The target is an SMI1/KNR4 family protein from Gammaproteobacteria.

Target sequence: MSMCHTIDGVIMDIQNKIDIVRKNGHEVWVSGGVSLDAIETLEDKMGIQLPILLKEFLLEFGALGIYDCFLSGISELDPLSLSGGNIYADTCFLREDYPNLGENLWVLQLNEDGAYCLDTAEKSSNGEFAIVSFESGNSKVVYNSFPEFLTGYFKPWIES

Starting minibinder sequence: SERRELAMNQFKFNIIAKSQGVPESEIDAAFEEFLEEARRNGIQDDFVEYAQEFLRRYIAARQ

A model of the two together, with the target as the first chain:
């Protein structure tokens, strides 16, 4: 099933959701896409290749937030900066608070008590990684892919 | 934790700043100005609203 999904199709789906959230009266923050070099720097540090839809998300949008709810992103100037706002830094901060955080978990969204993380331990046949909710030192799989996570992220703001 | 709260605030500030068009090379300095102002005026309850308002003033002062 694939649809055709190309970069353009994925970008249009995300942009359509952003447009709906804004129509519902919520502010959406988009930092702006980054270069392939920035993404490759992050991939080298992670030791994996990002799932295609997460990679395309970063290439086009960089990072995203709705009102007070923000996803981790990537910085063009320094993808491994510890200034925050990027996947690497947010993961480092979470590991400092929870030394038992698995080495394969990488933050996609920090929360007050934990995070949603990409679990890079095993890539599915579709090239996706599971998404884990890590809270209070415990983790469990909550989505099977980045697109499912992203759909869940937008849902409260679309269904208001 | 306080460190986690600071990291989350820095993260949110960076995204809002980029979204409003602040050049990436200026963001660290803008965040330092934001923190200094926040310290002088006391902590605000709504971080996103305060950061957004600070950044509007920051951008306007540089046009």
């Amino acid at each position: 099933m694939s649809m055709c999904h190309t970069i353009d199709g994925v970008i249009m789906d995300i942009q359509n959701k952003i447009d709906i959230v804004r129509k519902n009266g919520h502010e959406v923050w988009v930092s702006g896409g980054v270069s392939l070099d920035a993404i490759e720097t992050l991939e080298d540090k992670m030791g994996i290749q990002l799932p295609i839809l997460l990679k395309e998300f970063l290439l086009e949008f960089g990072a995203l937030g709705i009102y007070d709810c923000f996803l981790s992103g990537i910085s063009e100037l320094d993808p491994l900066s510890l200034s925050g706002g990027n996947i690497y830094a947010d993961t480092c901060f979470l590991r400092e608070d929870y030394p038992n955080l698995g080495e394969n978990l990488w933050v996609l969204q920090l929360n007050e008590d934990g995070a949603y993380c990409l679990d890079t331990a095993e890539k599915s046949s579709n090239g996706e990684f599971a998404i884990v909710s890590f809270e209070s030192g415990n983790s469990k799989v909550v989505y099977n892919s980045f697109p499912e996570f992203l759909t869940g992220y937008f849902k409260p703001w679309i269904e208001s | 934790s306080e460190r986690r709260e600071l990291a989350m605030n820095q993260f949110k500030f960076n995204i809002i700043a980029k979204s409003q068009g602040v050049p990436e090379s200026e963001i660290d300095a803008a965040f330092e100005e934001f923190l200094e102002e926040a310290r002088r005026n006391g902590i605000q309850d709504d971080f996103v609203e305060y950061a957004q308002e600070f950044l509007r003033r920051y951008i306007a002062a540089r046009q």

All structures and binding effects described here are computed, and none has been measured.

Problem: Trial 1 makes the replacement Q52R in the binder's third helix, where Gln52 rests against the target's Trp29. What happens to predicted binding?

Solution: It is essentially unchanged, so the starting design stays. Arg52 still touches Trp29 and adds a salt bridge to the target's Glu27, but binder Glu24 loses its contacts with target Glu76. The gain and loss may cancel.

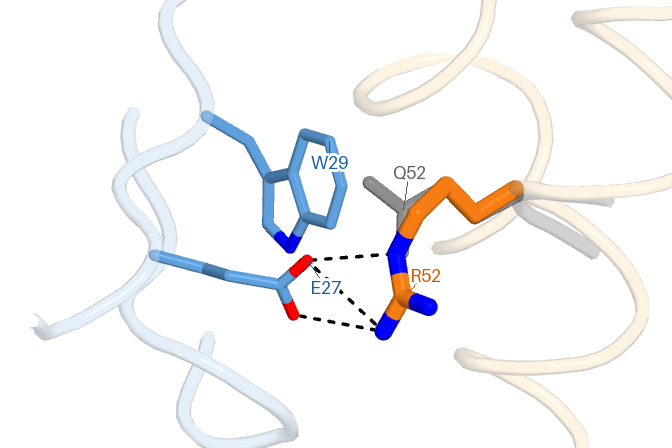
Q52R beside target Glu27 and Trp29, with the old side chain gray, the new one orange and target residues blue. The close-ups each come from a single predicted structure, whose polar contacts are dashed; the text counts only contacts that most of the models share.

Problem: Binder Lys18, in the first helix, lies against the target's Ser31. How does K18R fare in trial 2?

Solution: Predicted binding barely moves, and the replacement is dropped. Arg18 makes the same contact, as might be expected when one long, positive side chain succeeds another.

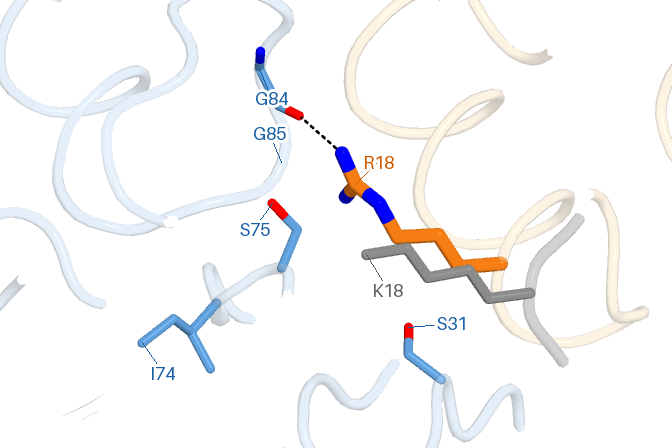
K18R near target Ser31, Ile74 and Ser75.

Problem: Trial 3 tries M8L+S19A in the first helix. Met8 touches the target's Leu110, while Ser19 meets its Trp29 and Val30 and hydrogen-bonds to the Val30 backbone. What follows?

Solution: The pair is predicted to weaken binding and is discarded. Leu8 still reaches Leu110, but Ala19 has no hydroxyl for the hydrogen bond and only grazes the target strand. Either replacement could be responsible.

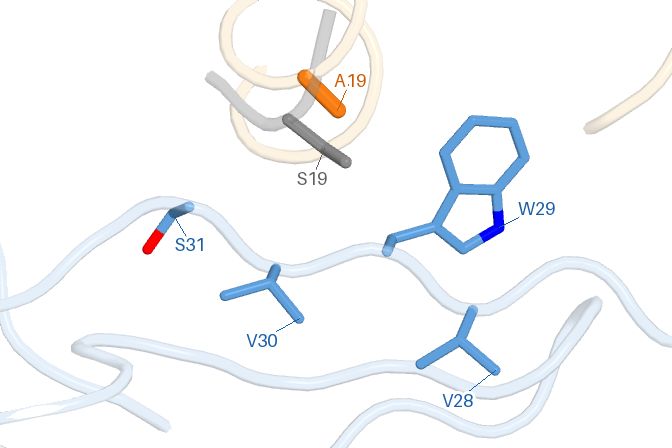
S19A beside target Trp29, Val30 and Ser31.

Problem: In the first helix, binder Lys12 forms a salt bridge with the target's Asp68 and leans on its Phe70. What does K12V do in trial 4?

Solution: It gives a poorer predicted binder, which is set aside. Val12 keeps only the Phe70 contact, and binder Ile16, Ser19 and Val48 each lose a contact too. Valine branches close to the backbone and suits helices poorly, so it may unsettle the surrounding packing.

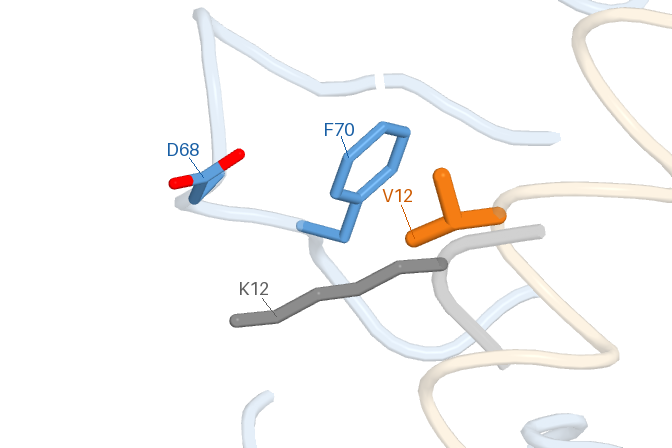
K12V with target Asp68 and Phe70.

Problem: Trial 5 combines R3Q+K12Y. Near the start of the first helix, Arg3 pairs with the target's Glu96, while Lys12 meets its Asp68 and Phe70. How does this compare with the starting design?

Solution: The two are predicted to bind about equally well, and the starting design remains. Gln3 finds no lasting partner, and Tyr12 touches only Phe70. Both salt bridges vanish at no net cost, suggesting that neither is essential here.

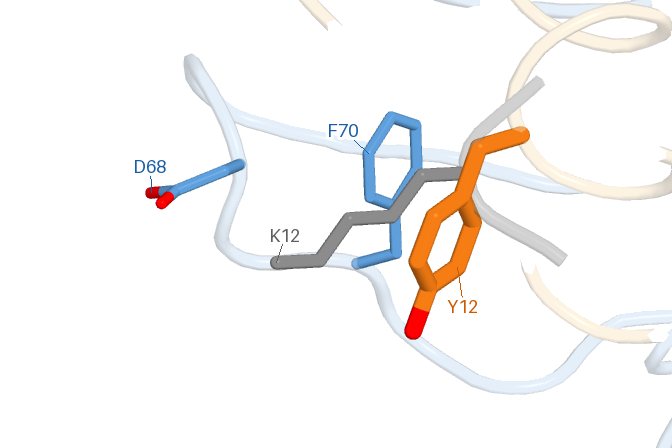
K12Y with target Asp68 and Phe70.

Problem: Trial 6 puts two aromatic rings on the first helix with Q10Y+I16F. Gln10 touches the target's Ser83, and Ile16 sits against its Trp29 and Phe70. What is the effect?

Solution: These replacements are predicted to diminish binding and are not kept. The binder shifts on the target. Tyr10 retains Ser83 and gains a backbone hydrogen bond with target Gly84, but Phe16 has no stable contact, and binder Ala7 and Met8 leave target Phe93 and Leu110. The added bulk may not fit the original placement.

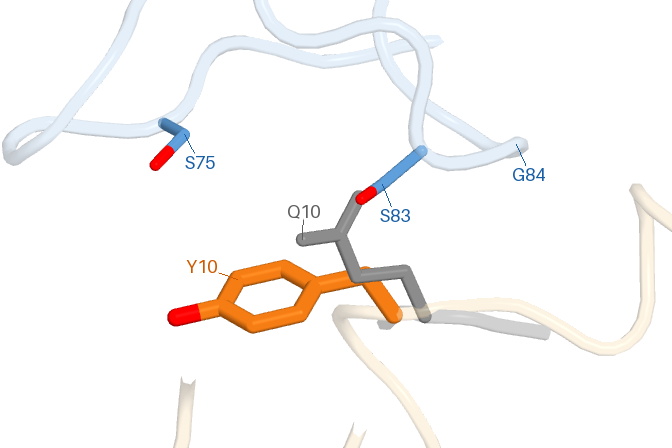
Q10Y near target Ser75, Ser83 and Gly84, with the old binder laid onto the new pose.

Problem: Trial 7 makes Q10E+E26Q. Gln10 contacts the target's Ser83, whereas Glu26, in the second helix, has no steady partner on the target. What is the result?

Solution: The pair is predicted to boost binding and becomes the best design so far. Neither new residue holds a steady target contact. Elsewhere, binder Arg4, Ala7 and Phe11 pick up target Phe93, Ser83 and Ala63, respectively, while other contacts disappear. The contacts offer no clear explanation, and neither replacement can be credited alone.

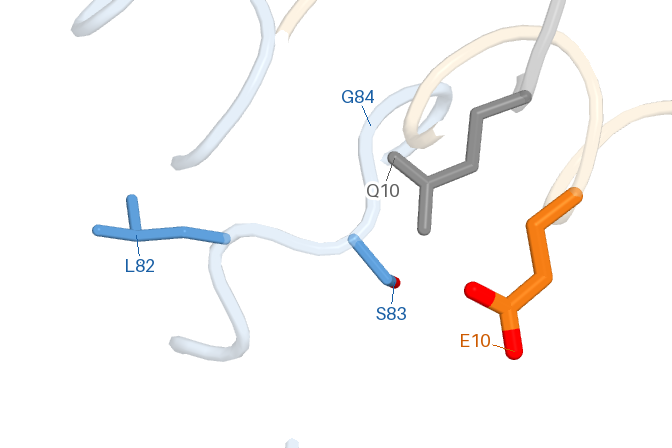
Q10E near target Leu82, Ser83 and Gly84.

Problem: Trial 8 tests R4V+V48I. First-helix Arg4 touches the target's Phe93 and forms a salt bridge with its Asp97, while third-helix Val48 meets its Trp29, Tyr67 and Asp68. How does the pair do?

Solution: Predicted binding weakens, so both are dropped. Val4 touches Asp97 without pairing charges, and Ile48 trades Tyr67 for target Phe70. Binder Gln52 also loses a hydrogen bond to target Glu27. Valine may be a poor partner for this acidic patch, though the larger residue at 48 could also matter.

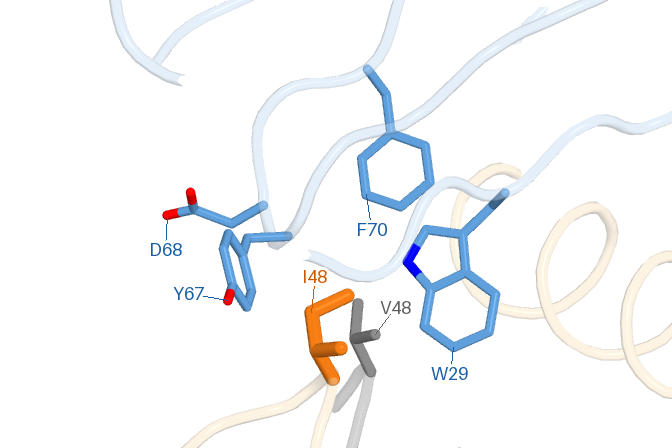
V48I among target Trp29, Tyr67, Asp68 and Phe70.

Problem: Midway along the first helix, binder Phe11 spreads over the target's Ala63, Gly73, Gly84, Gly85 and Asn86. What comes of F11A in trial 9?

Solution: It is predicted to strengthen binding greatly, and it joins the best design so far. Ala11 touches only Gly84, and the binder moves to a new placement in which its Arg3, Met8 and Glu10 gain packing with target Glu96, Asn111 and Gly84, respectively. The ring probably props the helix away from this glycine-rich loop, whereas a methyl group lets it settle. A residue with many contacts can still be in the way.

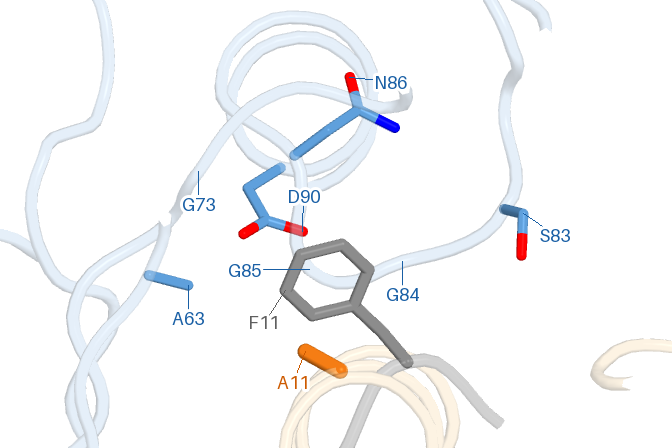
F11A facing target Ala63, Gly73, Gly84, Gly85 and Asn86.

Problem: Trial 10 introduces R3I+E24R. Arg3 forms a salt bridge with the target's Glu96. Second-helix Glu24 lies along the target's Ser75, Glu76 and Leu77, hydrogen-bonding to Ser75 and the Glu76 backbone. What happens?

Solution: The result is a much poorer predicted binder and is discarded. Ile3 touches target Phe93 instead. Arg24 gains a salt bridge to Glu76 and a hydrogen bond to the target's Ser31 backbone, but gives up the original bonds. Binder Asp28 also loses its hydrogen bond to target Ser83. The loop probably prefers a hydrogen-bond acceptor at 24, although R3I may contribute.

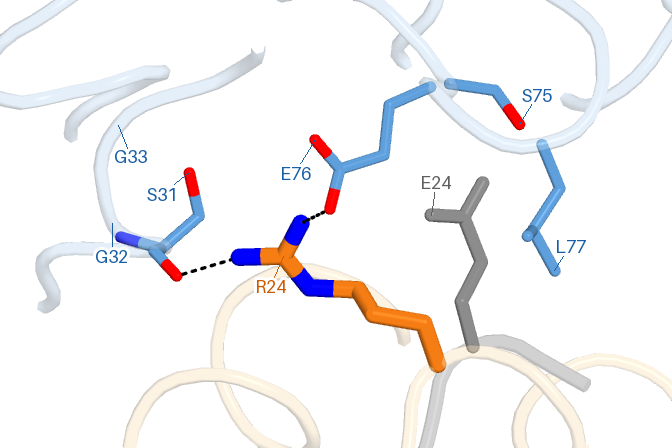
E24R near target Ser31, Ser75, Glu76 and Leu77.

Problem: Trial 11 makes S1H+E24Q. Ser1, at the binder's tip, has no steady target contact, and Glu24 hydrogen-bonds to the target's Ser75 and Glu76. What do the predictions show?

Solution: Binding is predicted to diminish sharply, and neither replacement stays. His1 just brushes target Asp97. Gln24 touches only target Leu77, and the bond from binder Asp28 to target Ser83 again disappears. Glutamine is about the size of glutamate, so the two trials together suggest that the charged carboxylate matters, though neither changes it alone.

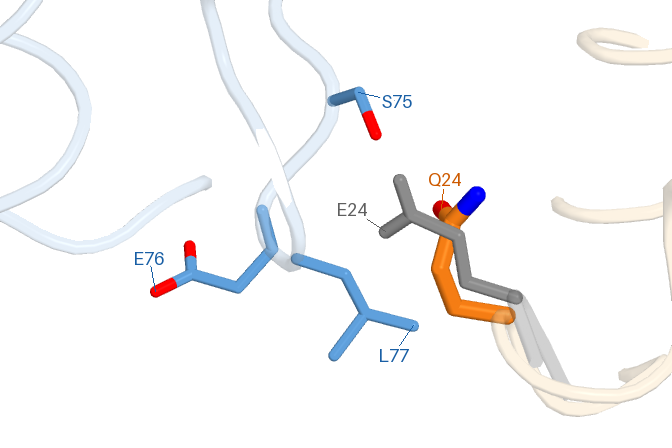
E24Q beside target Ser75, Glu76 and Leu77.

Problem: Trial 12 tries I16L+S19P late in the first helix. Ile16 touches the target's Trp29 and Phe70, and Ser19 meets its Trp29 and Val30, with a hydrogen bond to the latter's backbone. How does the design respond?

Solution: A large loss of binding is predicted, so the best design so far stands. Leu16 keeps only Trp29, and Pro19 touches target Ser31 instead of the former partners. Proline lacks the backbone hydrogen that a helix needs and may distort this stretch, although the leucine could share the blame.

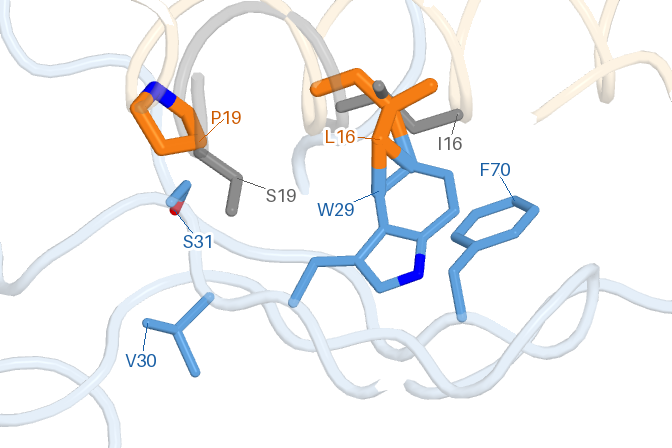
I16L+S19P near target Trp29, Val30, Ser31 and Phe70.

Problem: Trial 13 pairs R4H+S19A. Arg4 now forms a salt bridge with the target's Asp97, and both touches its Glu112 and hydrogen-bonds to that residue's backbone. Ser19 still contacts target Trp29 and Val30. What is the outcome?

Solution: This is a better predicted binder, and both replacements carry forward. His4 hydrogen-bonds to the backbone of target Asn111 and Gly114 and nestles against Glu112 and Gly114. Ala19 loses the serine's hydrogen bond but stays against Trp29 and Val30. Histidine may fit the loop well, and alanine favors a helix, but their shares are unknown. S19A also appeared in trial 3, so its companion replacement or the binder's placement seems to matter.

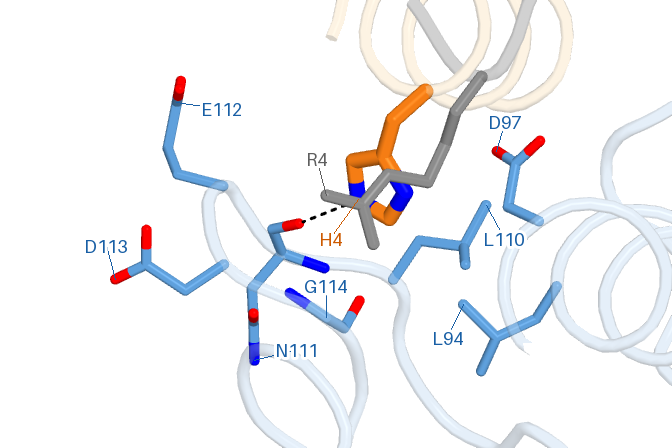
R4H near target Asp97, Asn111, Glu112 and Gly114.

Problem: Trial 14 makes I16M+K18A. Ile16 lies against the target's Trp29 and Phe70, and Lys18 against its Ser31. Does predicted binding change?

Solution: It stays about level, and the pair is not adopted. Met16 and Ala18 preserve those contacts. Flexible methionine can apparently stand in for isoleucine, and position 18 seems not to need a long, charged side chain.

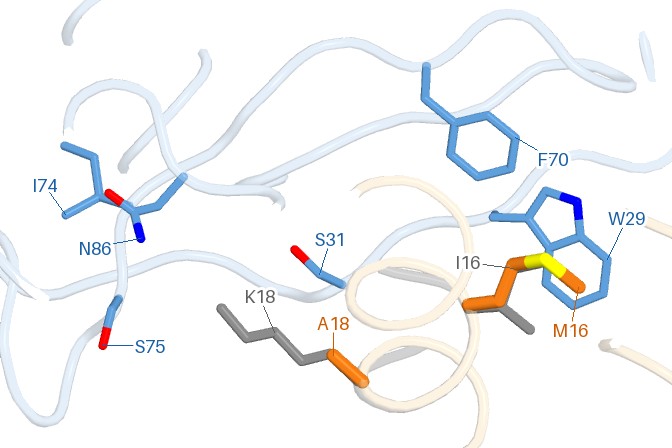
I16M+K18A near target Trp29, Ser31 and Phe70.

Problem: Trial 15 tests I15H+A19M in the first helix. Ile15 sits among the target's Ala63, Phe70 and Gly85, and Ala19 faces its Trp29 and Val30. How does this fare?

Solution: The pair is predicted to weaken binding severely and is dropped. His15 gains a hydrogen bond to the Gly85 backbone but loses Ala63. Met19 extends to target Ser31, while binder Ile16 and Val48 both lose Trp29. A polar ring in a largely nonpolar site, crowding at 19, or both could be the cause.

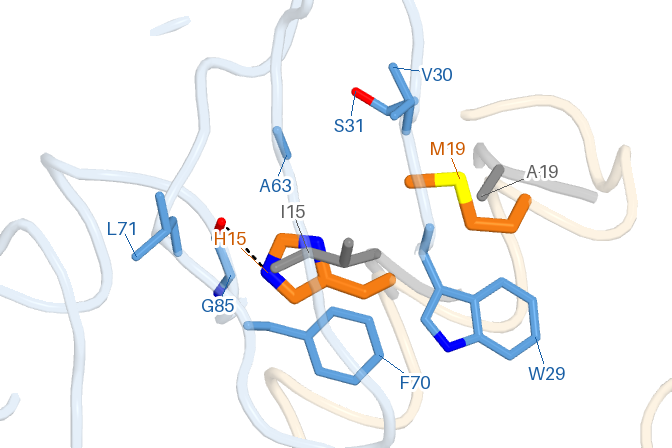
I15H+A19M near target Trp29, Val30, Ala63, Phe70 and Gly85.

Problem: Trial 16 makes E10Q+I15M. Glu10 now touches the target's Gly84 and hydrogen-bonds to its backbone, while Ile15 meets target Ala63, Phe70 and Gly85. What results?

Solution: Predicted binding falls steeply, and the replacements are left behind. Gln10 bonds to target Ser83 instead, and Met15 keeps all three partners. In the binder's third helix, Val48 loses Phe70 and Gln52 loses target Glu27. The glutamate's bond or the isoleucine's branched shape may be important, but this trial cannot separate them.

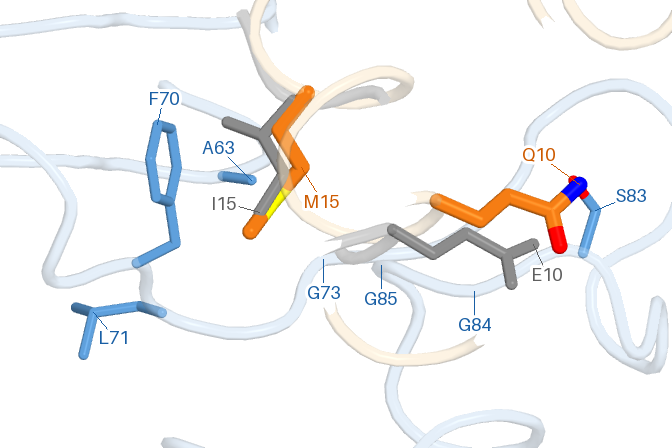
E10Q+I15M near target Ala63, Phe70, Ser83, Gly84 and Gly85.

Problem: Trial 17 combines I16M+A19F. Both Ile16 and Ala19 touch the target's Trp29, with Ile16 also meeting its Phe70 and Ala19 its Val30. What is predicted?

Solution: The design is a far poorer predicted binder and is not retained. Both positions keep their partners, though binder Val48 loses Phe70. Since I16M is tolerated in trial 14, the likelier cause is Phe19, whose ring may crowd the target strand.

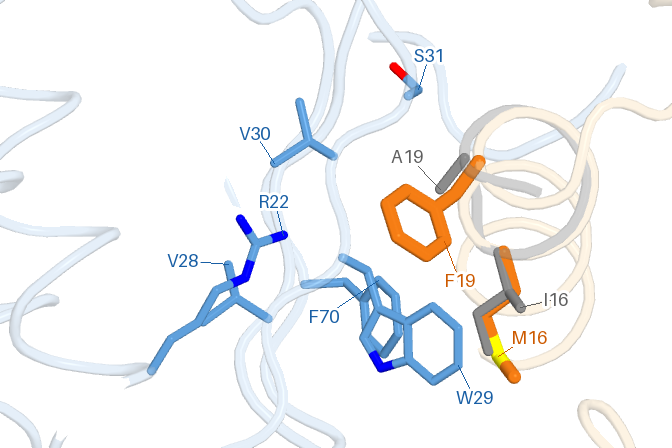
I16M+A19F near target Trp29, Val30 and Phe70.

Problem: Binder Lys12 now rests on the target's Asp68 and Phe70 without a salt bridge. What does K12A do in trial 18?

Solution: It makes little difference to predicted binding, so Lys12 stays. Ala12 touches only Phe70. This fits the idea that the lysine's charge adds little and that valine's earlier cost comes from its shape.

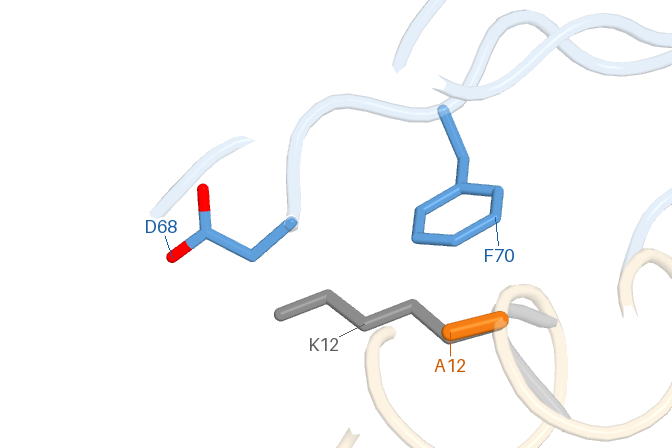
K12A with target Asp68 and Phe70.

Problem: Trial 19 restores two starting residues with A11F+A19S. Ala11 only skims the target's Gly84, Gly85 and Asp90, while Ala19 lies against its Trp29 and Val30. What happens?

Solution: The pair is predicted to diminish binding greatly and is discarded. Phe11 presses on Gly84 and Gly85, and Ser19 regains its hydrogen bond to the Val30 backbone. However, binder Glu10 loses Gly84, and His4 stops packing against target Gly114. Given trial 9, the ring probably obstructs the helix again, though the serine may contribute.

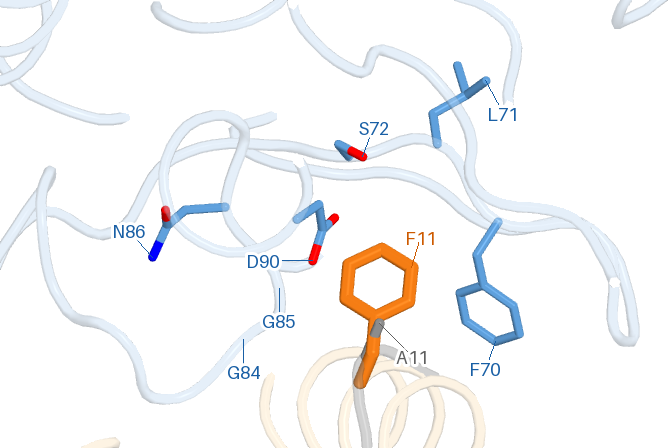
A11F facing target Gly84, Gly85 and Asp90.

The best design overall comes from trial 13. It carries R4H+Q10E+F11A+S19A+E26Q and is a far better predicted binder than the starting design.

Final sequence: SERHELAMNEAKFNIIAKAQGVPESQIDAAFEEFLEEARRNGIQDDFVEYAQEFLRRYIAARQ

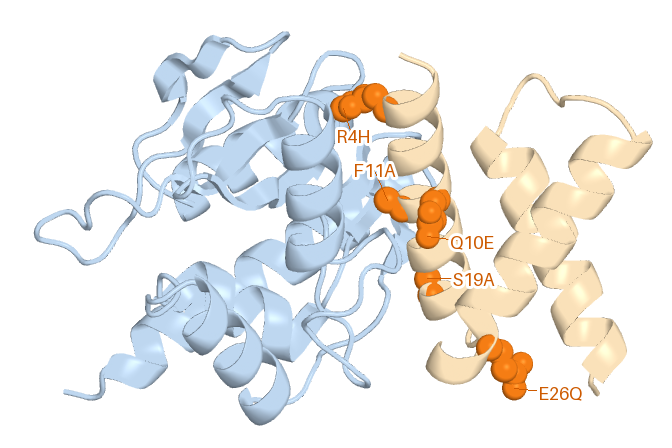
The whole final complex, with the target pale blue, the binder pale orange and side chains that differ from the start as orange spheres.

The predictions favor a binder whose first helix lies close to the target. The clearest preference is for a small residue, alanine, at binder position 11, opposite target Gly84 and Gly85. Alanine also suits position 19, against target Trp29 and Val30. Between them, nonpolar Ile15 and Ile16 cover target Phe70 and nearby residues, while binder Val48 and Gln52 add contacts with Trp29. Binder Ala7 and Met8 extend the packing to target Phe93 and Leu110.

Around this core, the favored polar residues hydrogen-bond to target loops: binder Glu24 to Ser75 and Glu76, Glu10 to Gly84, and His4 to Asn111 and Gly114. Evidence for these three comes from paired replacements, so it is less certain. Binder positions 12 and 18 are more tolerant, and salt bridges alone are a poor guide. The predictions argue against a bulky ring at 11 and valine at 12 and, more tentatively, against large residues or proline at 19, replacing Ile15, or removing the carboxylate at 24.